# Mutations in a minibinder against a bacterial MxaD family protein

The target was a bacterial protein of the MxaD family, or possibly one domain of it.

Target sequence: MKTVTESVNFNHSAKVIWEIISDVSRSDWLPTVNKISIIDDCRVFEMDGMGSIKEKILECNHETMTLKYSAIETRTPIKHHLATMQLKSKGNDICELEWTTEIDPEVFSDAIYQGMLISVEGLKKVLTNKD

The site comprised a helical stretch of the target from Val107 to Glu121, strand residues including Met47 and Met50, and loops bearing Pro31, Asp48, Arg75, Pro77 and Pro105.

The starting design was a helical minibinder of 94 residues: SRLIEELREALEGYSREARREFRKGGPNRPLAVLLLFWIDWALLTLDQLEEAEEIEDEEERERRKRELEEELREVFREIRKTYREIMRRKREEN

Modelled complex:
Amino acid sequence: MKTVTESVNFNHSAKVIWEIISDVSRSDWLPTVNKISIIDDCRVFEMDGMGSIKEKILECNHETMTLKYSAIETRTPIKHHLATMQLKSKGNDICELEWTTEIDPEVFSDAIYQGMLISVEGLKKVLTNKD
Amino acid sequence: SRLIEELREALEGYSREARREFRKGGPNRPLAVLLLFWIDWALLTLDQLEEAEEIEDEEERERRKRELEEELREVFREIRKTYREIMRRKREEN
Repeated sequence: MKTVTESVNFNHSAKVIWEIISDVSRSDWLPTVNKISIIDDCRVFEMDGMGSIKEKILECNHETMTLKYSAIETRTPIKHHLATMQLKSKGNDICELEWTTEIDPEVFSDAIYQGMLISVEGLKKVLTNKD
Repeated sequence: SRLIEELREALEGYSREARREFRKGGPNRPLAVLLLFWIDWALLTLDQLEEAEEIEDEEERERRKRELEEELREVFREIRKTYREIMRRKREEN
């Protein structure tokens, strides 16, 4: 088992970022994800080349701005996956996103981390387009 | 085995190319991440093949090896496909 973490500051209030992240069916900021369908407490989508993925939303807490989710159905031979995204206000319309993913087998940890980085880049692009 | 070691060396080559593309930034970053995922999958499958050689029951060993070899062929097909797409896009950018 391995844990990877990325922490990013944004020149936006935490609420602005949280409105994007907590809308769990929103895929325009995720460059590897096409369309997200919601079924019960799960989001289902396809990643190009990787087939269908089902993620269970374990927590979406609007008071703490915490989203937890886990990949529960995937073709990739993953034994454990748990991701946590938490926003912390830093005042002055600045916030910090802390994104943590637990992964087993550990061999996937580097690709997972790189995927988190391109997702952060996608989030920044959506924010820039809002002007 | 020697074959497994040769395949690991090939995967390291693909990994270096994927990481180079990721560091460049730009529109190939998502494909580079996808290639890294396939490479990691192949590396895991190779580890499992080495583990399968130690299965004592011959019938179970051969069944497991056949499953893993088929999976490995599929994953390598995806690696080559993704790598060719990255190279194709690079030519169009130039």

No laboratory measurement was made; the structures were predicted, and each effect was judged from the computed interface. Every variant was made from the baseline, the best design up to that point, and compared with it. Mutations always refer to the binder.

## Glu74 to Asn

Mutating Glu74 to Asn left predicted binding about the same, and the baseline was retained. The glutamate, on the binder's third helix, only grazed target Arg75, and the neutral asparagine made no stable contact.

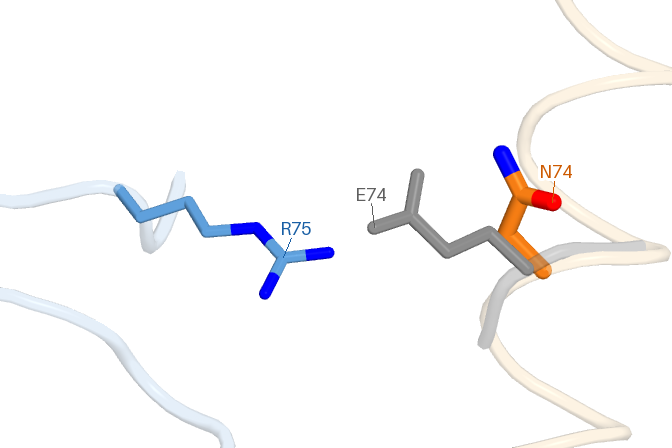
Glu74 to Asn near target Arg75, with the old side chain gray, the new one orange and target residues blue. The close-ups each come from a single predicted structure, whose polar contacts are dashed; the text goes by what most predictions agree on, which may be fewer bonds.

## Pro30 to Trp and Leu34 to His

With Pro30 to Trp and Leu34 to His, both on the second helix, computed binding went down. Trp30 kept the proline's contact with target Ile118 but exchanged Pro31 for Thr32. His34 still lay against target Met50, added Thr32 and hydrogen bonded to the Asp48 backbone. A bulky ring at 30 or a polar one beside methionine could each have been costly.

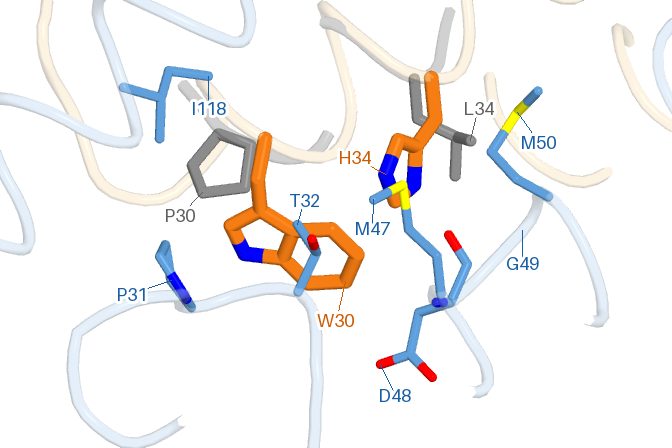
Pro30 to Trp and Leu34 to His, with target Pro31, Thr32, Asp48, Met50 and Ile118.

## Pro30 to Ser, Leu34 to Lys and Leu43 to Tyr

Predicted binding was weaker after Pro30 to Ser, Leu34 to Lys and Leu43 to Tyr. Ser30 touched target Thr32 in place of Pro31 and Ile118, while Lys34 extended beyond Met50 to Asp48 and Gly49. Tyr43, like leucine, only brushed target Val107. Losing the proline's nonpolar packing was one plausible cause.

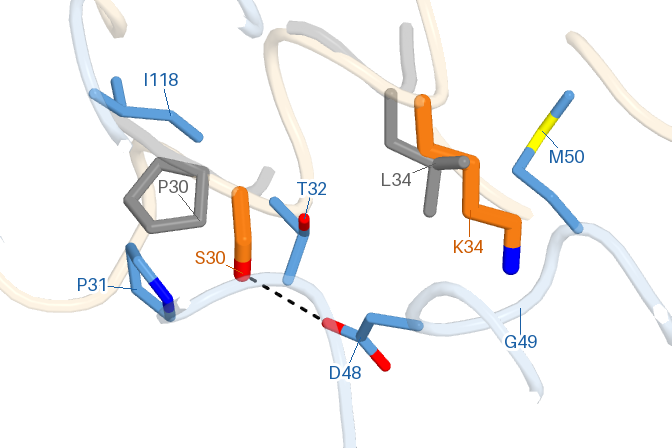
Pro30 to Ser and Leu34 to Lys, with target Pro31, Thr32, Asp48, Gly49, Met50 and Ile118.

## Trp41 to Leu and Leu43 to Ile

Trp41 to Leu with Leu43 to Ile raised computed binding and became the baseline. The tryptophan had spanned target Arg75, Thr76, Pro77 and Phe108; leucine kept just the hydrophobic Pro77 and Phe108. Ile43 firmed up the contact with target Val107.

Elsewhere, binder Glu71 gained a salt bridge to Arg75, Leu34 reached target Asp48, and Phe37 traded target Phe108 for Met47. Removing the large indole may have let the helix settle and freed Arg75 to pair, although neither mutation was tested alone.

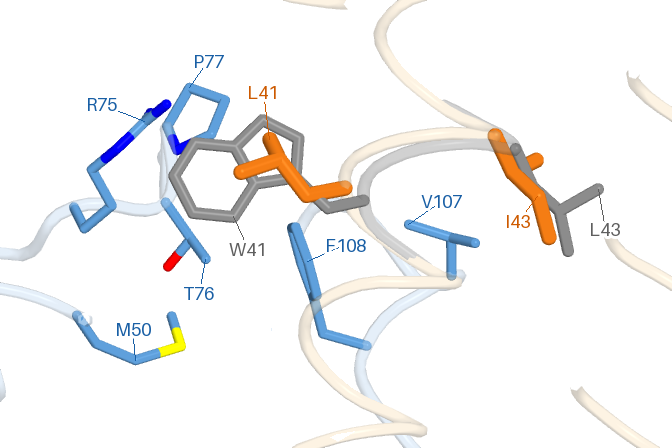
Trp41 to Leu and Leu43 to Ile, with target Arg75, Thr76, Pro77, Val107 and Phe108.

## Arg29 to His, Glu71 to Asp and Glu74 to Gln

Combining Arg29 to His, Glu71 to Asp and Glu74 to Gln made predicted binding much weaker. In the baseline, Arg29 rested on target Ile118 and paired with Glu121, while both glutamates paired with target Arg75. The variant could not be placed reliably, so its contacts were unknown. Shortening or neutralizing these side chains may have loosened both ends of the interface.

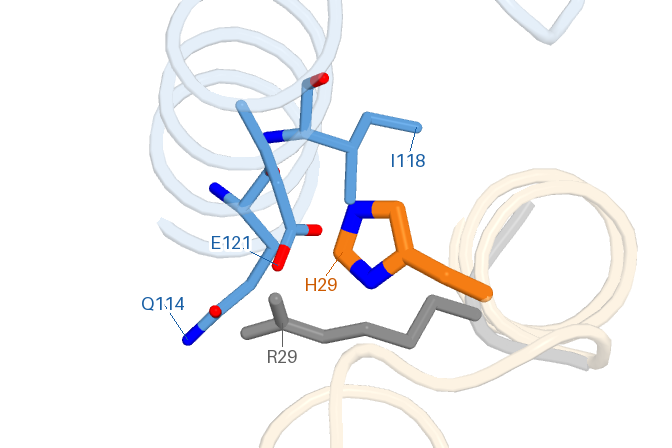
Arg29 to His, laid onto the earlier design's pose, with target Gln114, Ile118 and Glu121.

## Leu31 to Gln and Val33 to Glu

Computed binding fell sharply with Leu31 to Gln and Val33 to Glu. Position 31 had no lasting target contact either way. Val33 had fitted against target Gln114, Gly115 and Ile118; glutamate lost Gln114, and the salt bridge from binder Arg29 to target Glu121 disappeared. A carboxylate probably suited this shallow patch poorly, since glycine and isoleucine offer no countercharge.

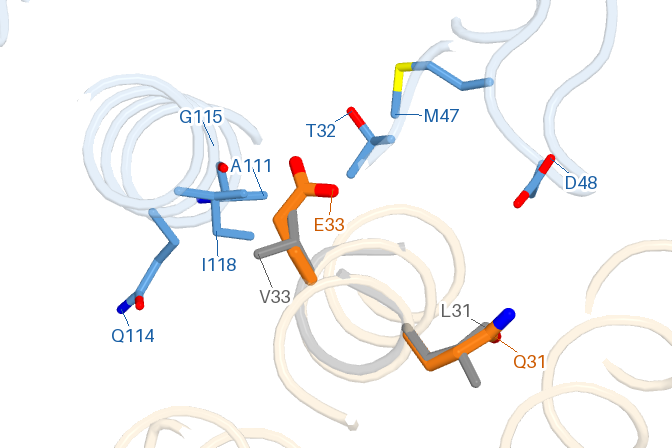
Val33 to Glu and Leu31 to Gln, with target Gln114, Gly115 and Ile118.

## Arg29 to Leu, Leu31 to Phe and Glu71 to Arg

A large drop in predicted binding followed Arg29 to Leu, Leu31 to Phe and Glu71 to Arg. Leu29 kept target Ile118 but could not pair with Glu121, and Phe31 only skimmed Asp48. Arg71 gave up the salt bridge to target Arg75 for a glancing touch on Pro77. Binder Phe22 and Ile43 also lost packing, while Leu34 and Leu36 gained some. The lost charge pairs were a likely cause.

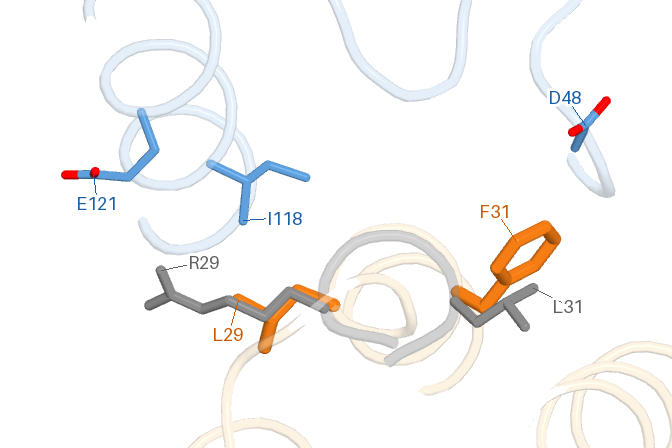
Arg29 to Leu and Leu31 to Phe, with target Asp48, Ile118 and Glu121.

## Pro30 to Leu

Pro30 to Leu alone made predicted binding far weaker. Leucine touched target Thr32 and lost both Pro31 and Ile118. Tryptophan and serine had also lost Pro31, suggesting that proline's compact ring, or its backbone constraint near the start of the helix, mattered more than hydrophobicity.

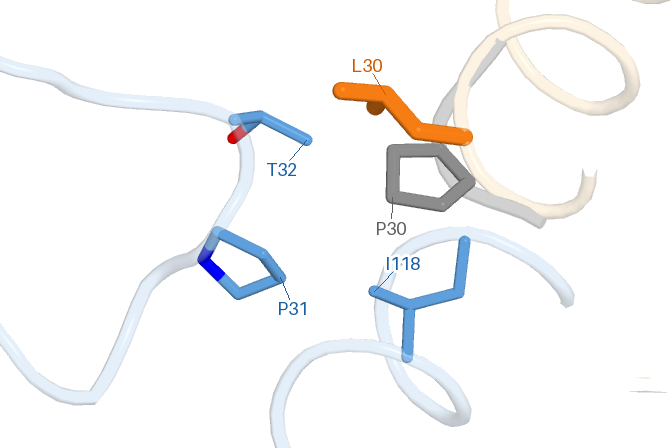
Pro30 to Leu, with target Pro31, Thr32 and Ile118.

## Phe22 to Leu

Phe22 to Leu, on the first helix, made predicted binding stronger and was carried forward. Phenylalanine had covered target Gln114, Leu117 and Ile118, whereas leucine met only Gln114. Binder Leu36 newly packed against target Ala111. The smaller side chain may have allowed the second helix to sit closer to the target helix.

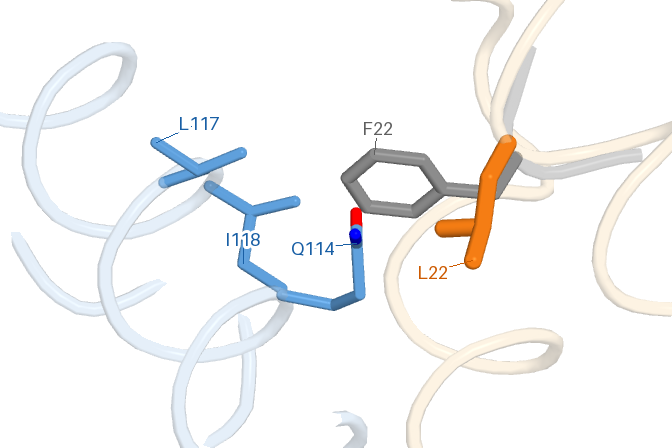
Phe22 to Leu, with target Gln114, Leu117 and Ile118.

## Phe37 to Met, Asp40 to Glu and Glu74 to Lys

Computed binding was essentially unchanged by Phe37 to Met, Asp40 to Glu and Glu74 to Lys, which were not kept. Met37 preserved hydrophobic packing on target Met47, Met50 and Ala111 but lost Ile112. Glu40 stayed on target Val107 and Phe108 and added packing and a backbone hydrogen bond at Ala111, though near the like charge of Asp110. Lys74 forfeited the salt bridge to target Arg75. Gains and losses may have cancelled.

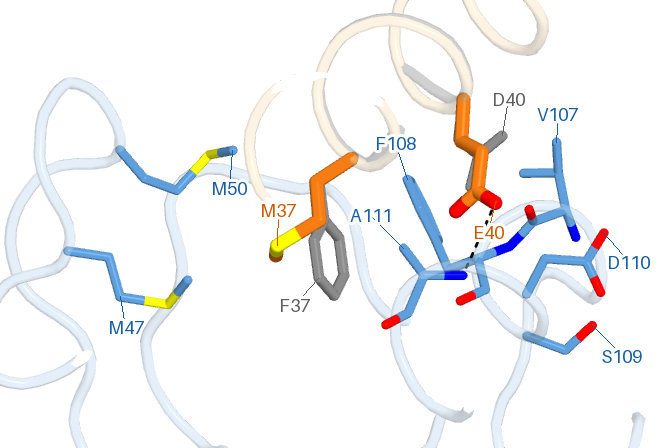
Phe37 to Met and Asp40 to Glu, with target Met47, Met50, Val107, Phe108, Asp110 and Ala111.

## Glu74 to Asp and Glu78 to Asp

Shortening Glu74 to Asp and Glu78 to Asp lowered computed binding. Asp78, replacing a residue that grazed target Gly49, formed a salt bridge with Arg75, but positions 71 and 74 both lost theirs. Binder Phe37 slipped from target Met47 to Phe108, and Leu44 left Pro77. The new charge pair apparently did not make up for this rearrangement.

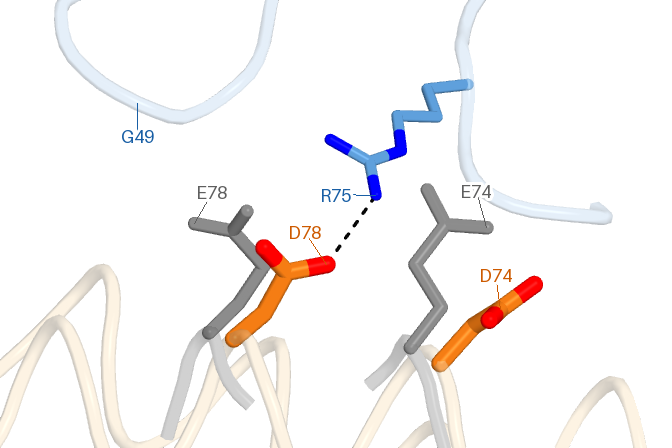
Glu74 to Asp and Glu78 to Asp, with target Gly49 and Arg75.

## Leu34 to Tyr and Trp38 to Val

Predicted binding was much weaker with Leu34 to Tyr and Trp38 to Val. Tyr34 kept target Met50 and moved from Asp48 to Gly49, hydrogen bonding to its backbone. Trp38 had lain against target Met50 and Arg75, but valine held on to neither, probably leaving a gap. Binder Phe37 again exchanged Met47 for Phe108.

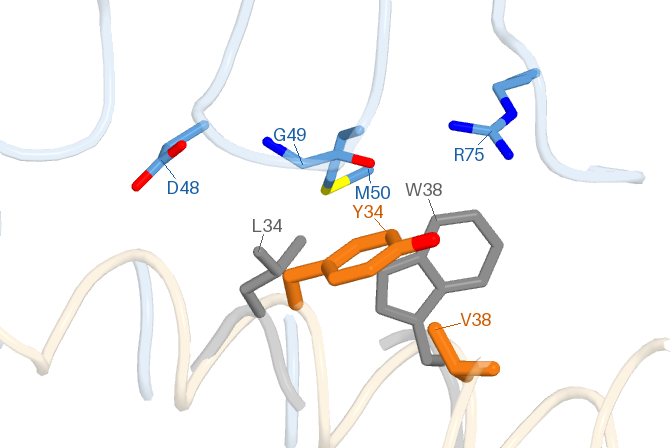
Leu34 to Tyr and Trp38 to Val, with target Asp48, Gly49, Met50 and Arg75.

## Arg29 to His, Leu36 to Met and Glu74 to Ala

Arg29 to His, Leu36 to Met and Glu74 to Ala sent computed binding down steeply. His29 retained target Ile118, Met36 spread from Ala111 to Asp110 and Gln114, and Ala74 lost the salt bridge to Arg75. Binder Pro30, Val33 and Phe37 lost target Pro31, Gly115 and Met47, respectively, suggesting that the helix had shifted. No single mutation could be blamed.

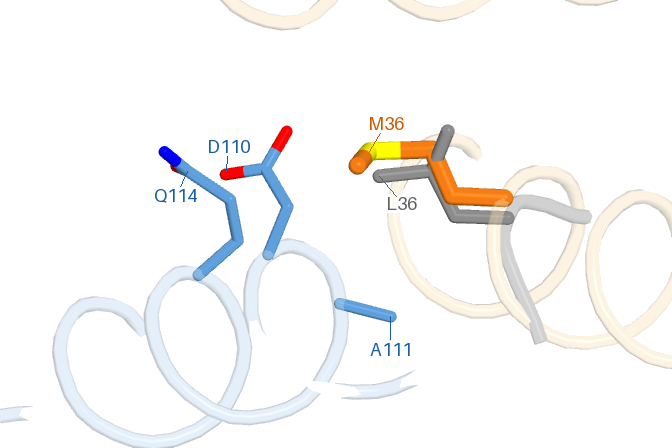
Leu36 to Met, with target Asp110, Ala111 and Gln114.

## Val33 to His, Leu36 to Gln and Trp38 to Ile

Together, Val33 to His, Leu36 to Gln and Trp38 to Ile greatly weakened predicted binding. His33 kept valine's partners and hydrogen bonded to the backbone of target Ala111 and Gly115, and Gln36 remained on Ala111. Ile38, however, touched Gly49 instead of Met50 and Arg75. Binder Arg19 lost its salt bridge to target Asp110, and Pro30 and Leu41 lost packing. The new hydrogen bonds seemingly could not offset these losses.

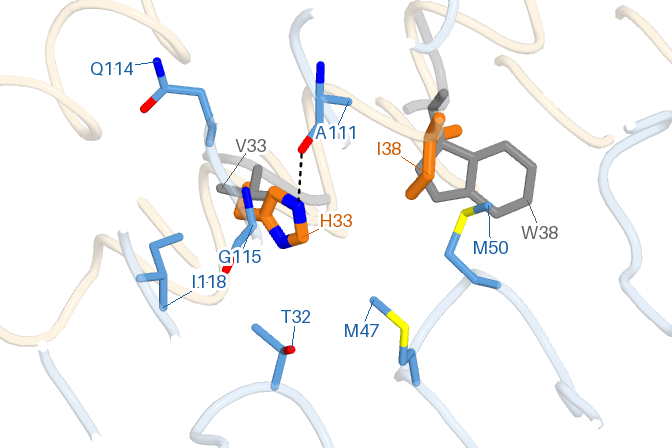
Val33 to His and Trp38 to Ile, with target Met50, Ala111, Gln114, Gly115 and Ile118.

## Leu34 to Val

On its own, Leu34 to Val reduced computed binding. Valine kept target Met50 but met Gly49 rather than Asp48. Binder Trp38 gained a hydrogen bond to the Gly49 backbone, while Phe37 lost target Met47, Leu44 lost Pro77 and Glu71 lost Arg75. Since histidine, lysine and tyrosine had also appeared in weaker variants, leucine's particular shape may have helped to seat the helix.

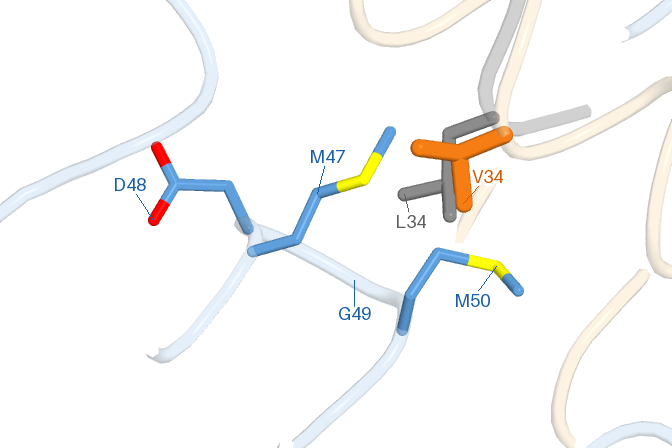
Leu34 to Val, with target Met47, Asp48, Gly49 and Met50.

## Ser15 to Lys, Asp40 to Ala and Leu44 to Tyr

Predicted binding was stronger with Ser15 to Lys, Asp40 to Ala and Leu44 to Tyr, and all three entered the baseline. Position 15 stayed clear of the target. Ala40 kept target Val107 and Phe108 while removing a charge from that greasy surface. Tyr44 retained target Pro77 and exchanged Phe108 for Pro105, and binder Leu36 gained Gln114. Aromatic rings pack well against prolines, so either contacting mutation could have helped.

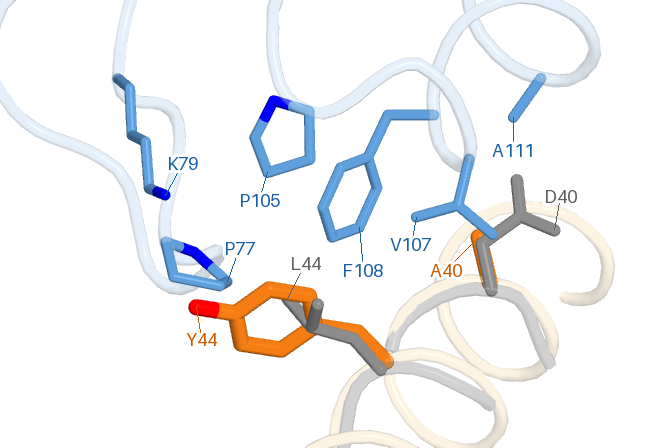
Leu44 to Tyr and Asp40 to Ala, with target Pro77, Pro105, Val107 and Phe108.

## Ala40 to Thr, Leu41 to Glu and Tyr44 to Trp

Computed binding declined after Ala40 to Thr, Leu41 to Glu and Tyr44 to Trp. Thr40 kept alanine's contacts, Glu41 added a salt bridge to target Arg75, and Trp44 extended onto Val107 and Phe108. Yet binder Val33, Phe37 and Ile43 lost target Gly115, Met47 and Val107, respectively. Crowding, or a charge against Pro77 and Phe108, may have displaced the helix.

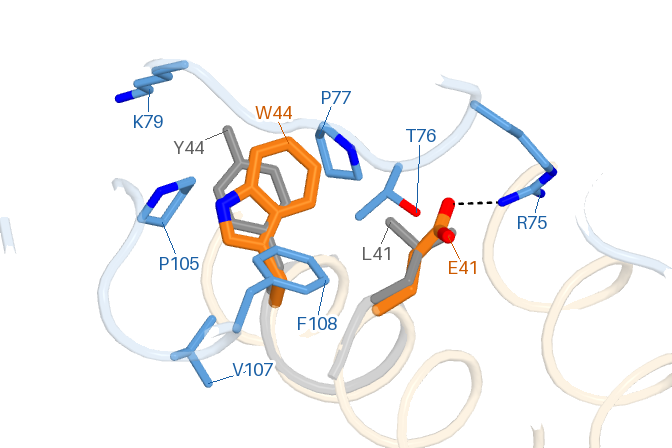
Tyr44 to Trp and Leu41 to Glu, with target Arg75, Pro77, Pro105, Val107 and Phe108.

## Ala40 to Ile

Ala40 to Ile gave weaker predicted binding. Isoleucine added target Ala111 to Val107 and Phe108, but binder Val33 lost Gly115 and Phe37 lost Met47, as in the threonine variant. Because the longer glutamate had been tolerated in combination, branching next to the backbone seemed a likelier problem than size.

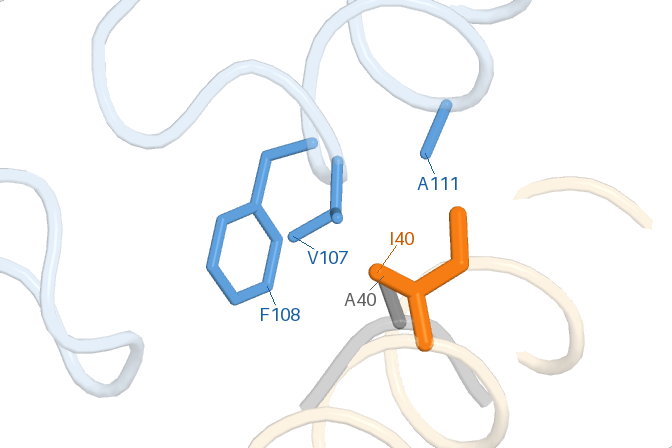
Ala40 to Ile, with target Val107, Phe108 and Ala111.

## The final design

The best design combined Ser15 to Lys, Phe22 to Leu, Asp40 to Ala, Trp41 to Leu, Leu43 to Ile and Leu44 to Tyr. Its predicted binding was far stronger than that of the starting design, and its interface was modelled with confidence.

Final sequence: SRLIEELREALEGYKREARRELRKGGPNRPLAVLLLFWIALAIYTLDQLEEAEEIEDEEERERRKRELEEELREVFREIRKTYREIMRRKREEN

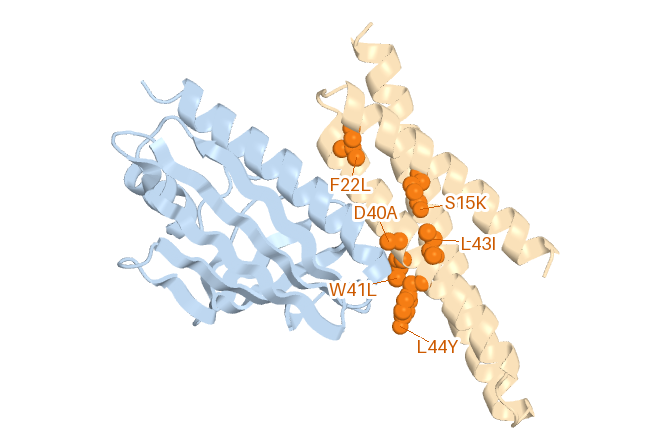
The final complex, with the target pale blue, the binder pale orange and side chains that differ from the start as orange spheres.

## What the predictions favored

The predictions favored a closely seated, largely nonpolar second helix. At one end, it needed Pro30 against target Pro31 and did best with compact Val33 over Gly115 and Ile118. In the middle, Leu34, Phe37 and the broad ring of Trp38 covered target Met50, with Phe37 also reaching Met47, a contact that many weaker variants lost. At the other end, the preferred combination was small Ala40, aliphatic Leu41 and Ile43, and aromatic Tyr44, spread over target Pro77, Pro105, Val107 and Phe108. On the first helix, leucine was preferred to phenylalanine at 22.

Around this core, the favored design paired binder Arg19 with target Asp110, Arg29 with Glu121, and Glu71 and Glu74 with Arg75, although Glu74 was sometimes dispensable. The predictions argued against replacing Pro30 or Leu34 and against isoleucine at 40. Less directly, from combined mutations, they argued against shrinking Trp38, removing Arg29 or putting polar groups at 33. Extra contacts or hydrogen bonds brought no computed gain when packing elsewhere along the helix was lost.